# Point mutations in a nanobody against a four-helix bundle protein

The target is a four-helix bundle protein from a Chloroflexota bacterium, and the sequence used here may be one domain of it. The site facing the nanobody is mostly helical, with exposed hydrophobic side chains lying among acidic and basic ones.

Target sequence: MYQKALFLYDLTWEDCGHLLKDRRGKEVAAQLIRSVGAISANIEEGYGRGYGKDYAYRLRIAQGEARESRGWYWRGRKLLPAEVLDHRLKLLSEIVAMLVPNIKKQRNYKSK

Starting nanobody (VHH): QVQLQESGGGLVQAGGSLRLSCAASGSIFRIIMMGWYRQAPGKLRELVAAITSRGITYYADSVKGRFTISRDNAKNTVYLQMNSLKAEDTAVYYCNAQVTIEGERYVYWGQGTQVTVSS

Modelled complex:
């Protein structure tokens, strides 16, 4: 999930460059940089803490950012080629799907 | 315009290896991402592996640890090394590229190359 979030951010960076060509795309780009970047950032923060419940909390934040990122890509849908949009939405859905079992695993973790 | 030429497919026994190549050529373009999709009969096309212009890689969970994507920037070519092949890896493999040409975003596909893994 972390490697997939980094891969997505690299693509989102390029998507934002394209979105910035349209005045309506400026807000979408700003929100995507923040929300997609927050996915990997919260995973990093949780991993660095090493706690089961503390990590689960950070992973839940990452899940929320992944869901928000899908919303911002959808809001910008007319400014991106359909195949690019579909690719990004699928990646975000996969990240959410990977986060769910990891959150459960960490919430059940016993002491370190 | 950009053309993608795939090679390296074929028939291989389970446990074997293949290496796919995809060369991008054409007018002046900048690669954002190149990768491989696959489609088995009756299934949706799925992303298998991809690499960004900055070298960040992606792998589908079903191939992680067995497949490796790499690129040769000088040749605008990506390679998919497929090891420990399984019957479920049987599919047509399509090269995909997302590029910028004069500031505009384009998506290109290769013709597809068949990979068949026999038991």
């Amino acid at each position: 999930m972390y490697q997939k979030a980094l891969f997505l951010y690299d693509l989102t960076w390029e998507d934002c460059g394209h979105l910035l060509k349209d005045r309506r795309g400026k807000e979408v780009a700003a929100q995507l940089i923040r929300s997609v970047g927050a996915i990997s950032a919260n995973i990093e923060e949780g991993y660095g803490r090493g706690y089961g419940k503390d990590y689960a909390y950070r992973l839940r934040i990452a899940q929320g950012e992944a869901r928000e990122s899908r919303g911002w890509y959808w809001r910008g849908r007319k400014l991106l080629p359909a195949e690019v949009l579909d690719h990004r939405l699928k990646l975000l859905s996969e990240i959410v799907a990977m986060l769910v079992p990891n959150i459960k695993k960490q919430r059940n973790y016993k002491s370190k | 315009q950009v053309q993608l030429q795939e090679s390296g497919g074929g028939l291989v026994q389970a446990g074997g290896s293949l290496r796919l190549s995809c060369a991008a050529s054409g007018s002046i373009f900048r690669i954002i991402m190149m990768g491989w999709y696959r489609q088995a009969p009756g299934k949706l096309r799925e992303l298998v592996a991809a690499i960004t212009s900055r070298g960040i890689t992606y792998y589908a969970d079903s191939v992680k640890g067995r497949f490796t994507i790499s690129r040769d920037n000088a040749k605008n070519t990506v390679y998919l090394q497929m090891n420990s092949l399984k019957a479920e890896d049987t599919a047509v493999y399509y090269c995909n590229a997302q590029v910028t040409i004069e500031g505009e975003r384009y998506v290109y596909w290769g013709q597809g190359t068949q990979v068949t893994v026999s038991s």

Residues are numbered sequentially along each chain, not by an antibody scheme. All structures are computed, and each reported effect reflects a model's assessment of the interface rather than a measurement.

In the starting model, the nanobody's CDR1 lies against target F7, L11 and E14, and CDR2 covers the target helix from Q3 to D10. CDR3 reaches target D15, H18 and K21, along with a second segment running from P81 to R88. Each mutant is made from, and compared with, the current lead, which at first is the starting nanobody.

## I32N

The CDR1 mutation I32N is predicted to weaken binding greatly. In the current lead, I32 rests against target E14, whereas the mutant cannot be placed on the target with confidence. Although glutamate is charged at its tip, its methylene groups offer a nonpolar surface, which isoleucine probably suits better than the polar asparagine does. I32 is retained.

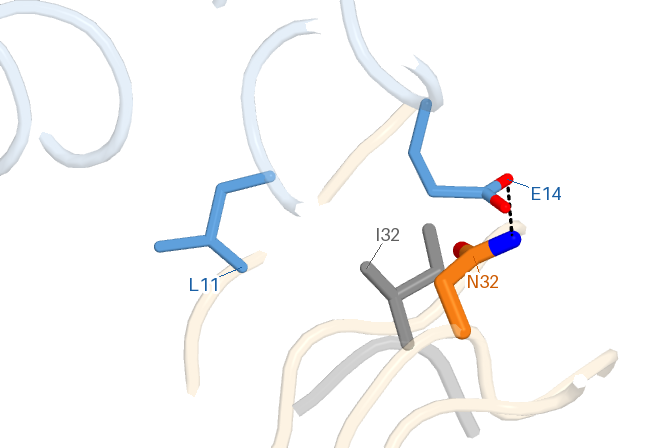
I32N beside target L11 and E14, with the old side chain in gray, the new one in orange and target residues in blue. Throughout, dashed lines are the polar contacts of just the one model drawn; a bond that most other predictions lack is treated as absent in the text.

## R30V

R30V, also in CDR1, gives a poorer predicted binder. The arginine forms a salt bridge with target E14, which a short, uncharged valine cannot make. The mutant has no reliable bound arrangement, however, so it is unclear whether the cost comes from losing that pairing or from putting a branched hydrophobic residue in the loop. The current lead stays as it is.

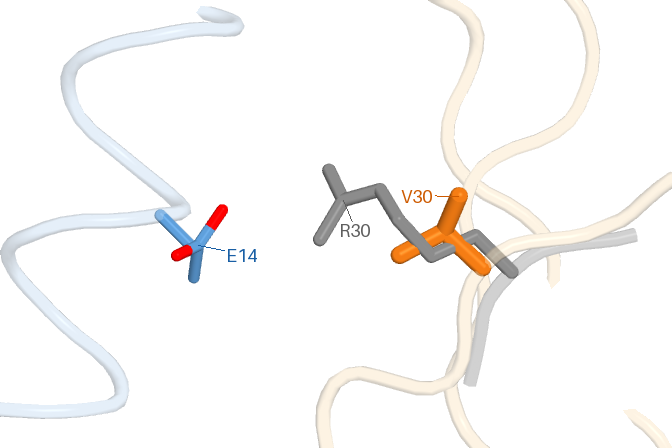
R30V shown with target E14.

## T52I

In CDR2, T52I is expected to hurt severely. T52 sits against target F7 and D10 and forms a hydrogen bond with D10, while the mutant's position on the target is uncertain. Isoleucine keeps threonine's branched shape but replaces the hydroxyl with a larger hydrocarbon group, which plausibly crowds the target carboxylate while depriving it of a partner. The mutation is discarded.

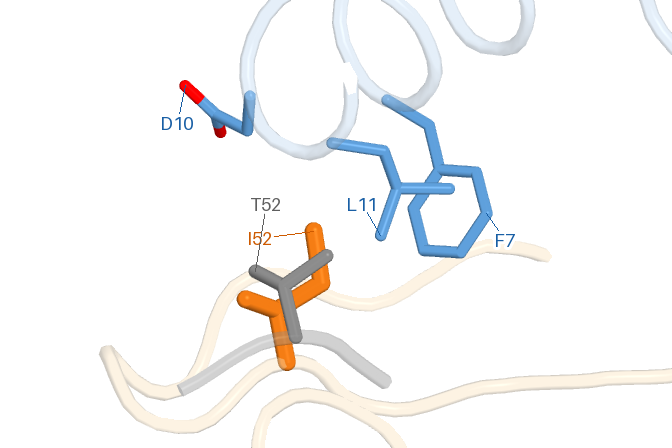
T52I with target F7, D10 and L11.

## R54Q

The R54Q mutant is a much poorer predicted binder. In the current lead, this CDR2 arginine lies along target D10 and forms a salt bridge with it. Glutamine can donate hydrogen bonds but has no charge, so weaker attraction to D10 may contribute, although there is no dependable model of the mutant complex to confirm this. R54 stays.

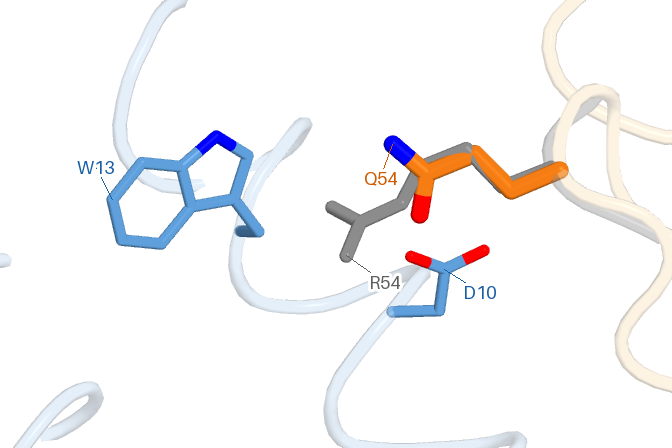
R54Q near target D10 and W13, with the mutant laid onto the earlier design's pose.

## R54K

Lysine at the same position, R54K, is predicted to weaken binding sharply. The arginine's salt bridge and close contact with target D10 again give way to an uncertain placement, even though the positive charge is preserved. Taken with R54Q, this suggests that the site favors the guanidinium group itself, whose flat shape and spread of hydrogen-bond donors match a carboxylate well. The current lead keeps its arginine.

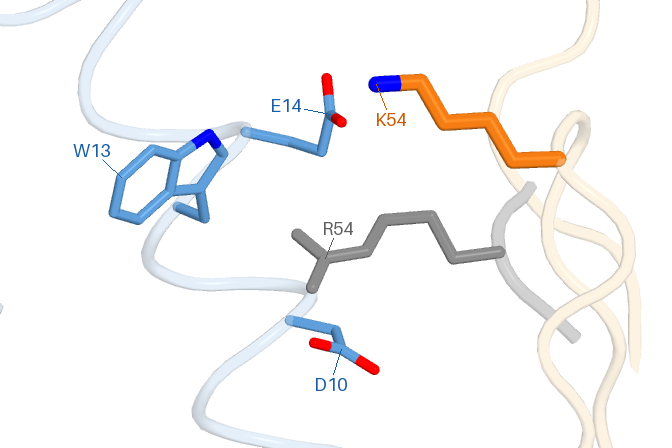
R54K with target D10, W13 and E14.

## Y58E

The CDR2 mutation Y58E is predicted to strengthen binding greatly. The tyrosine leans against target K4 and F7, and glutamate preserves that contact while adding a salt bridge to K4. The new carboxylate also comes near target E94, a like charge, but the pairing with lysine appears to outweigh any repulsion. The Y58E mutant becomes the current lead.

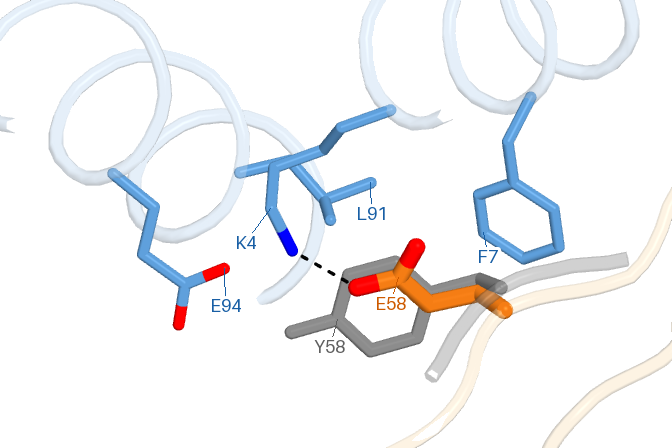
Y58E among target K4, F7, L91 and E94.

## R105M

R105M, in CDR3, yields a better predicted binder. The arginine is well connected, with a salt bridge to target D15, a hydrogen bond to the backbone of E14, and packing against E14, H18 and P81. It also holds its positive charge close to target R88.

Methionine gives up the polar interactions, stays against target H18 and P81, and adds contact with V84. A flexible, neutral side chain probably suits this partly hydrophobic patch while relieving the repulsion from R88. R105M is carried forward with Y58E.

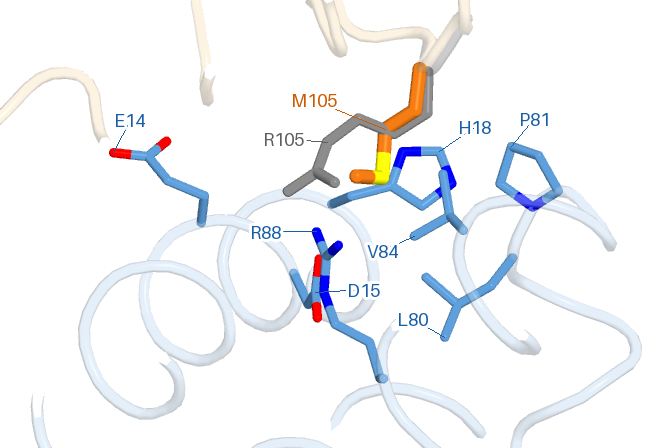
R105M with surrounding target residues, including D15, H18, P81, V84 and R88.

## G103Q

G103Q leaves predicted binding essentially unchanged. This CDR3 glycine forms hydrogen bonds to target H18 and K21 through its backbone, and glutamine does the same. Because these bonds need no side chain, the added atoms seem to be accommodated without contributing anything. The mutation is not adopted.

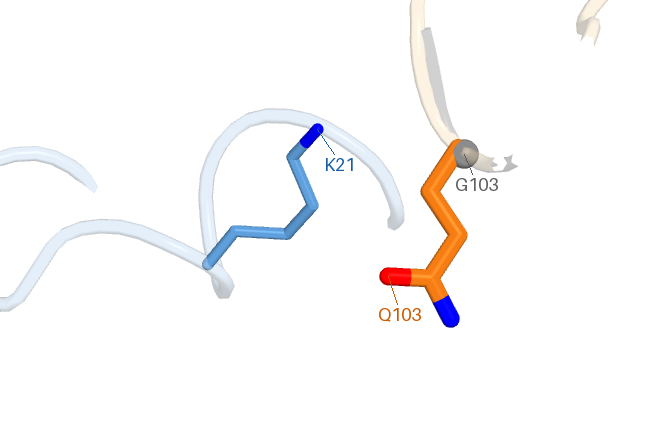
G103Q beside target K21.

## A50Y

The CDR2 mutation A50Y is expected to hurt binding badly. Alanine touches target F7, and tyrosine keeps that contact while reaching target H87, against which it packs and forms a hydrogen bond. Elsewhere, binder M33 gains contact with target H87, and binder M105 with target D15.

Against these gains, binder T52 loses its contact with target L11, and the backbone hydrogen bonds from binder T57 to target Q3 and from binder G103 to target K21 disappear. Such scattered changes suggest that the large ring shifts the seating of the whole nanobody. A50 is kept.

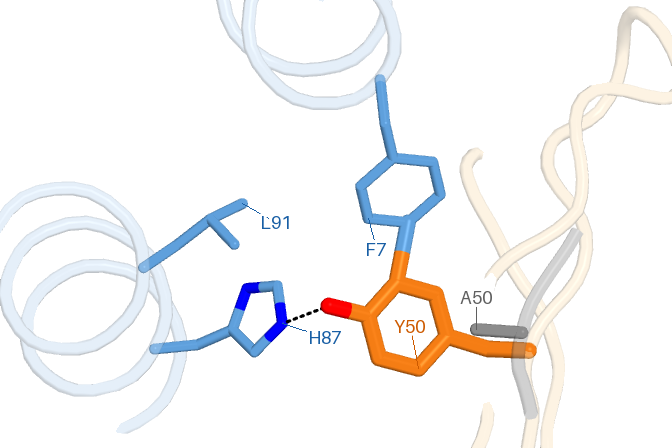
A50Y with target F7, H87 and L91.

## T52L

T52L produces a poorer predicted binder. Leucine touches target F7, D10 and L11, just as threonine does in the current lead, but the hydrogen bond to D10 is gone. Binder R54 also stops packing against D10, and binder T57 loses its backbone bond to target Q3, although binder M33 gains contact with target H87. As with isoleucine, the missing hydroxyl and the extra bulk are the likely causes, and T52 remains.

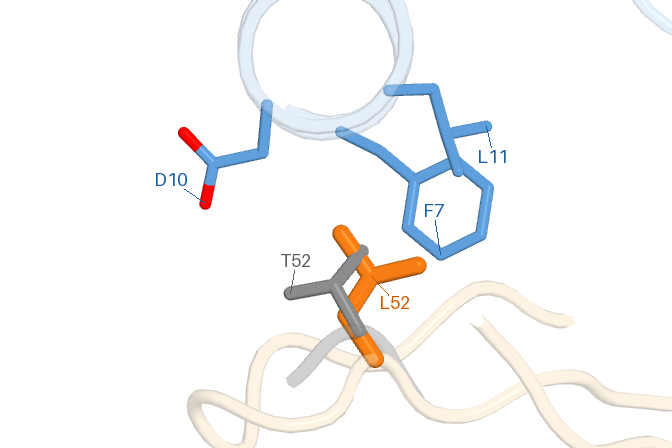
T52L alongside target F7, D10 and L11.

## E58D

Shortening the acidic side chain at position 58, E58D, is expected to help. Aspartate retains both the salt bridge to target K4 and the contact with F7, with the like charge of target E94 nearby. The contacts do not explain the gain, though a shorter, less flexible side chain might make the same pairing at a lower entropic cost. The current lead now carries D58 and M105.

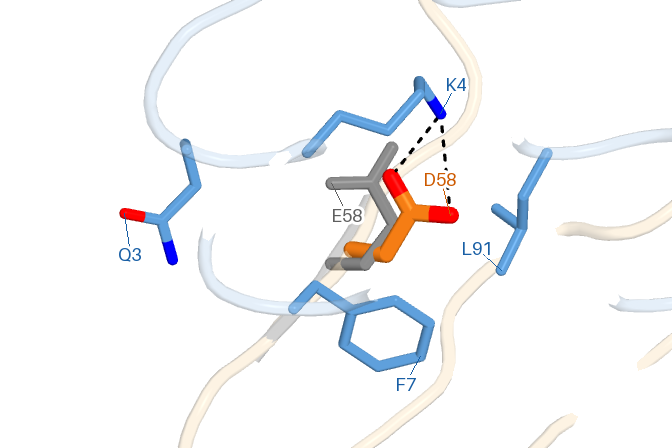
E58D with target Q3, K4, F7 and L91.

## T52M

T52M is predicted to weaken binding. Methionine covers target F7, D10 and L11 but lacks threonine's hydrogen bond to D10. Target F7 gains contact with binder M33 and loses it with binder A50, while binder R54 no longer packs against D10 and the backbone of binder T57 releases target Q3.

Isoleucine, leucine and methionine differ in shape and flexibility, yet all fare worse than threonine. This points to a need for a small hydrogen-bonding residue, although these mutants do not separate size from polarity. The current lead is unchanged.

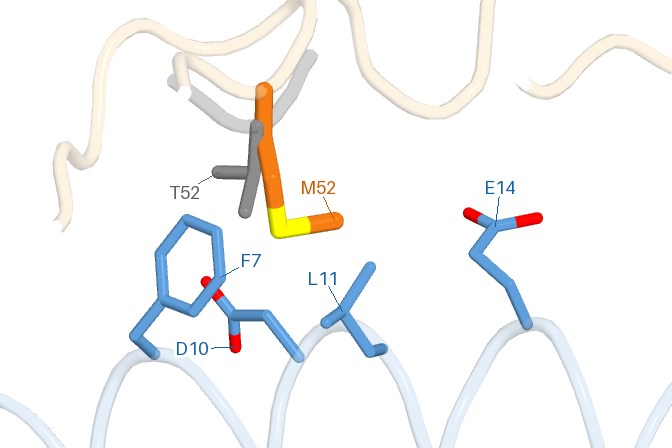
T52M with target F7, D10, L11 and E14.

## G103D

The G103D mutant is about as good a predicted binder as the current lead. Its backbone hydrogen bonds to target H18 and K21 persist, and the aspartate forms no salt bridge despite the nearby lysine. As with glutamine, the interaction appears to belong to the main chain, so glycine stays.

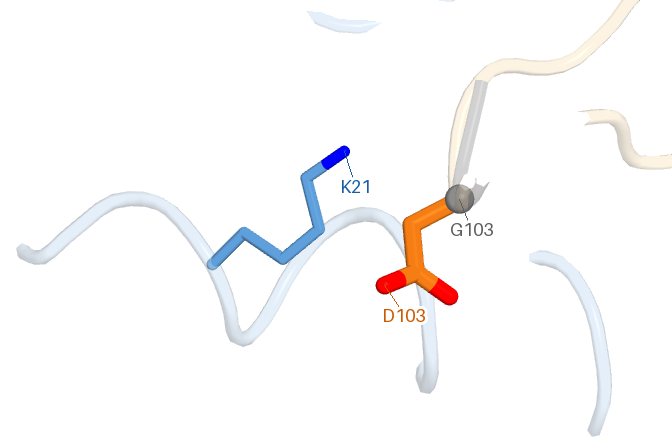
G103D next to target K21.

## V107A

In CDR3, V107A is expected neither to help nor to hurt appreciably. Valine rests against target E83, and the smaller alanine still reaches it, which suggests that valine's extra methyl groups add little here. The current lead retains V107.

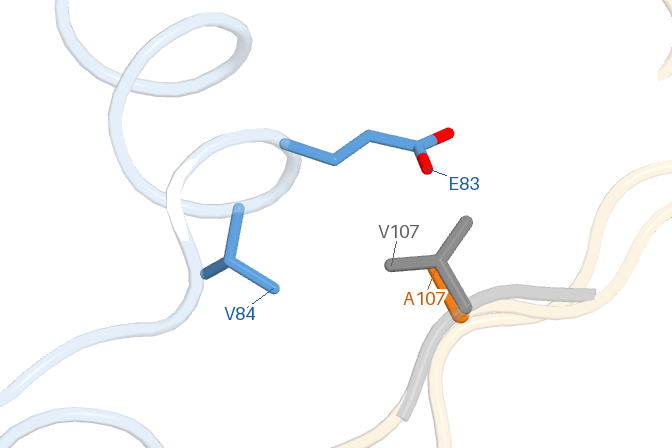
V107A with target E83 and V84.

## R30N

R30N has little effect on predicted binding. The salt bridge to target E14 is lost, and asparagine makes no consistent contact in its place, so the pairing seems dispensable in the current lead. The earlier cost of R30V may therefore reflect valine itself, or a starting design that lacked the mutations at positions 58 and 105 and tolerated less disturbance. R30 is left in place.

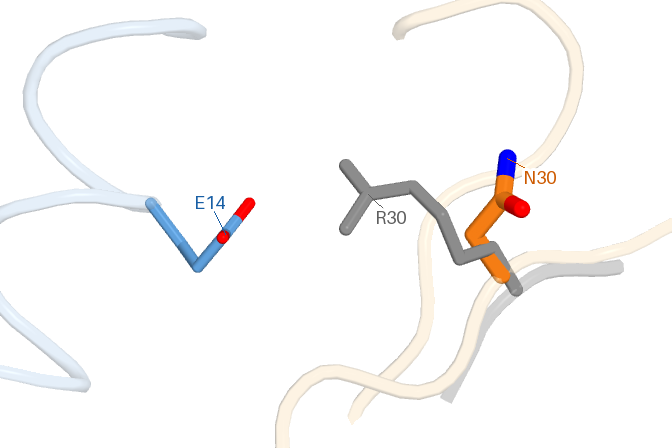
R30N beside target E14.

## I51P

The CDR2 mutation I51P gives a far poorer predicted binder. I51 only grazes target F7, yet the mutant has no trustworthy docked position, so lost contact is an unlikely explanation. Proline restricts the backbone and lacks an amide hydrogen, and it may distort the strand that presents binder A50 and T52 to the target. The mutation is rejected.

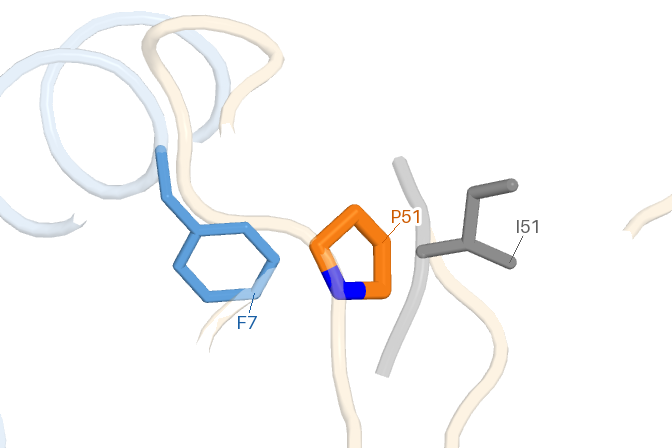
I51P near target F7, with the mutant laid onto the earlier design's pose.

## The final design: Y58D and R105M

The best design overall carries Y58D, reached by way of Y58E, together with R105M. It is a far better predicted binder than the starting nanobody, and its interface is modelled with confidence.

Final sequence: QVQLQESGGGLVQAGGSLRLSCAASGSIFRIIMMGWYRQAPGKLRELVAAITSRGITDYADSVKGRFTISRDNAKNTVYLQMNSLKAEDTAVYYCNAQVTIEGEMYVYWGQGTQVTVSS

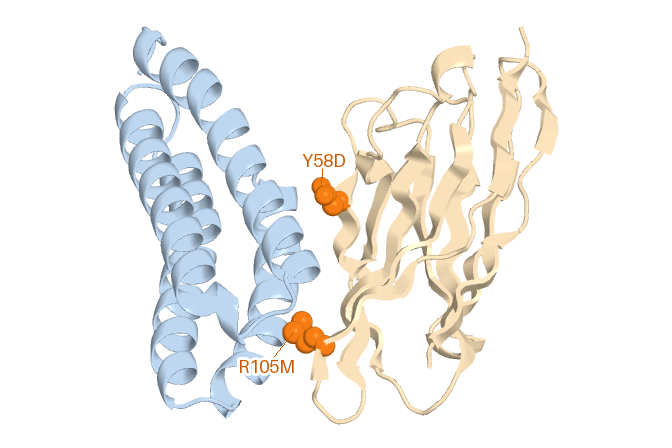
The whole final complex, with the target in pale blue, the binder in pale orange and the side chains that differ from the start as orange spheres.

## What this target wants from a binder

The predictions favor an interface built around CDR2 and the target helix bearing K4, F7 and D10. Target D10 is best served by a small hydrogen-bonding threonine at binder position 52 and by arginine at 54, for which neither lysine nor glutamine substitutes. Target K4 favors an acidic partner at binder position 58, with aspartate ahead of glutamate. Beside target F7, the models prefer a small residue at binder position 50.

Outside CDR2, they favor hydrophobic isoleucine at binder position 32, against target E14, and neutral methionine at 105, against target H18, P81 and V84. Binder positions 103 and 107 tolerate the substitutions tried, and position 30 accepts asparagine in the improved design, although valine is expected to hurt in the starting one.

The changes to avoid in the binder, on these predictions, are larger hydrophobic residues at 52, a bulky ring at 50, proline at 51 and a polar residue such as asparagine at 32. A positive charge at 105, close to target R88, is probably also unfavorable.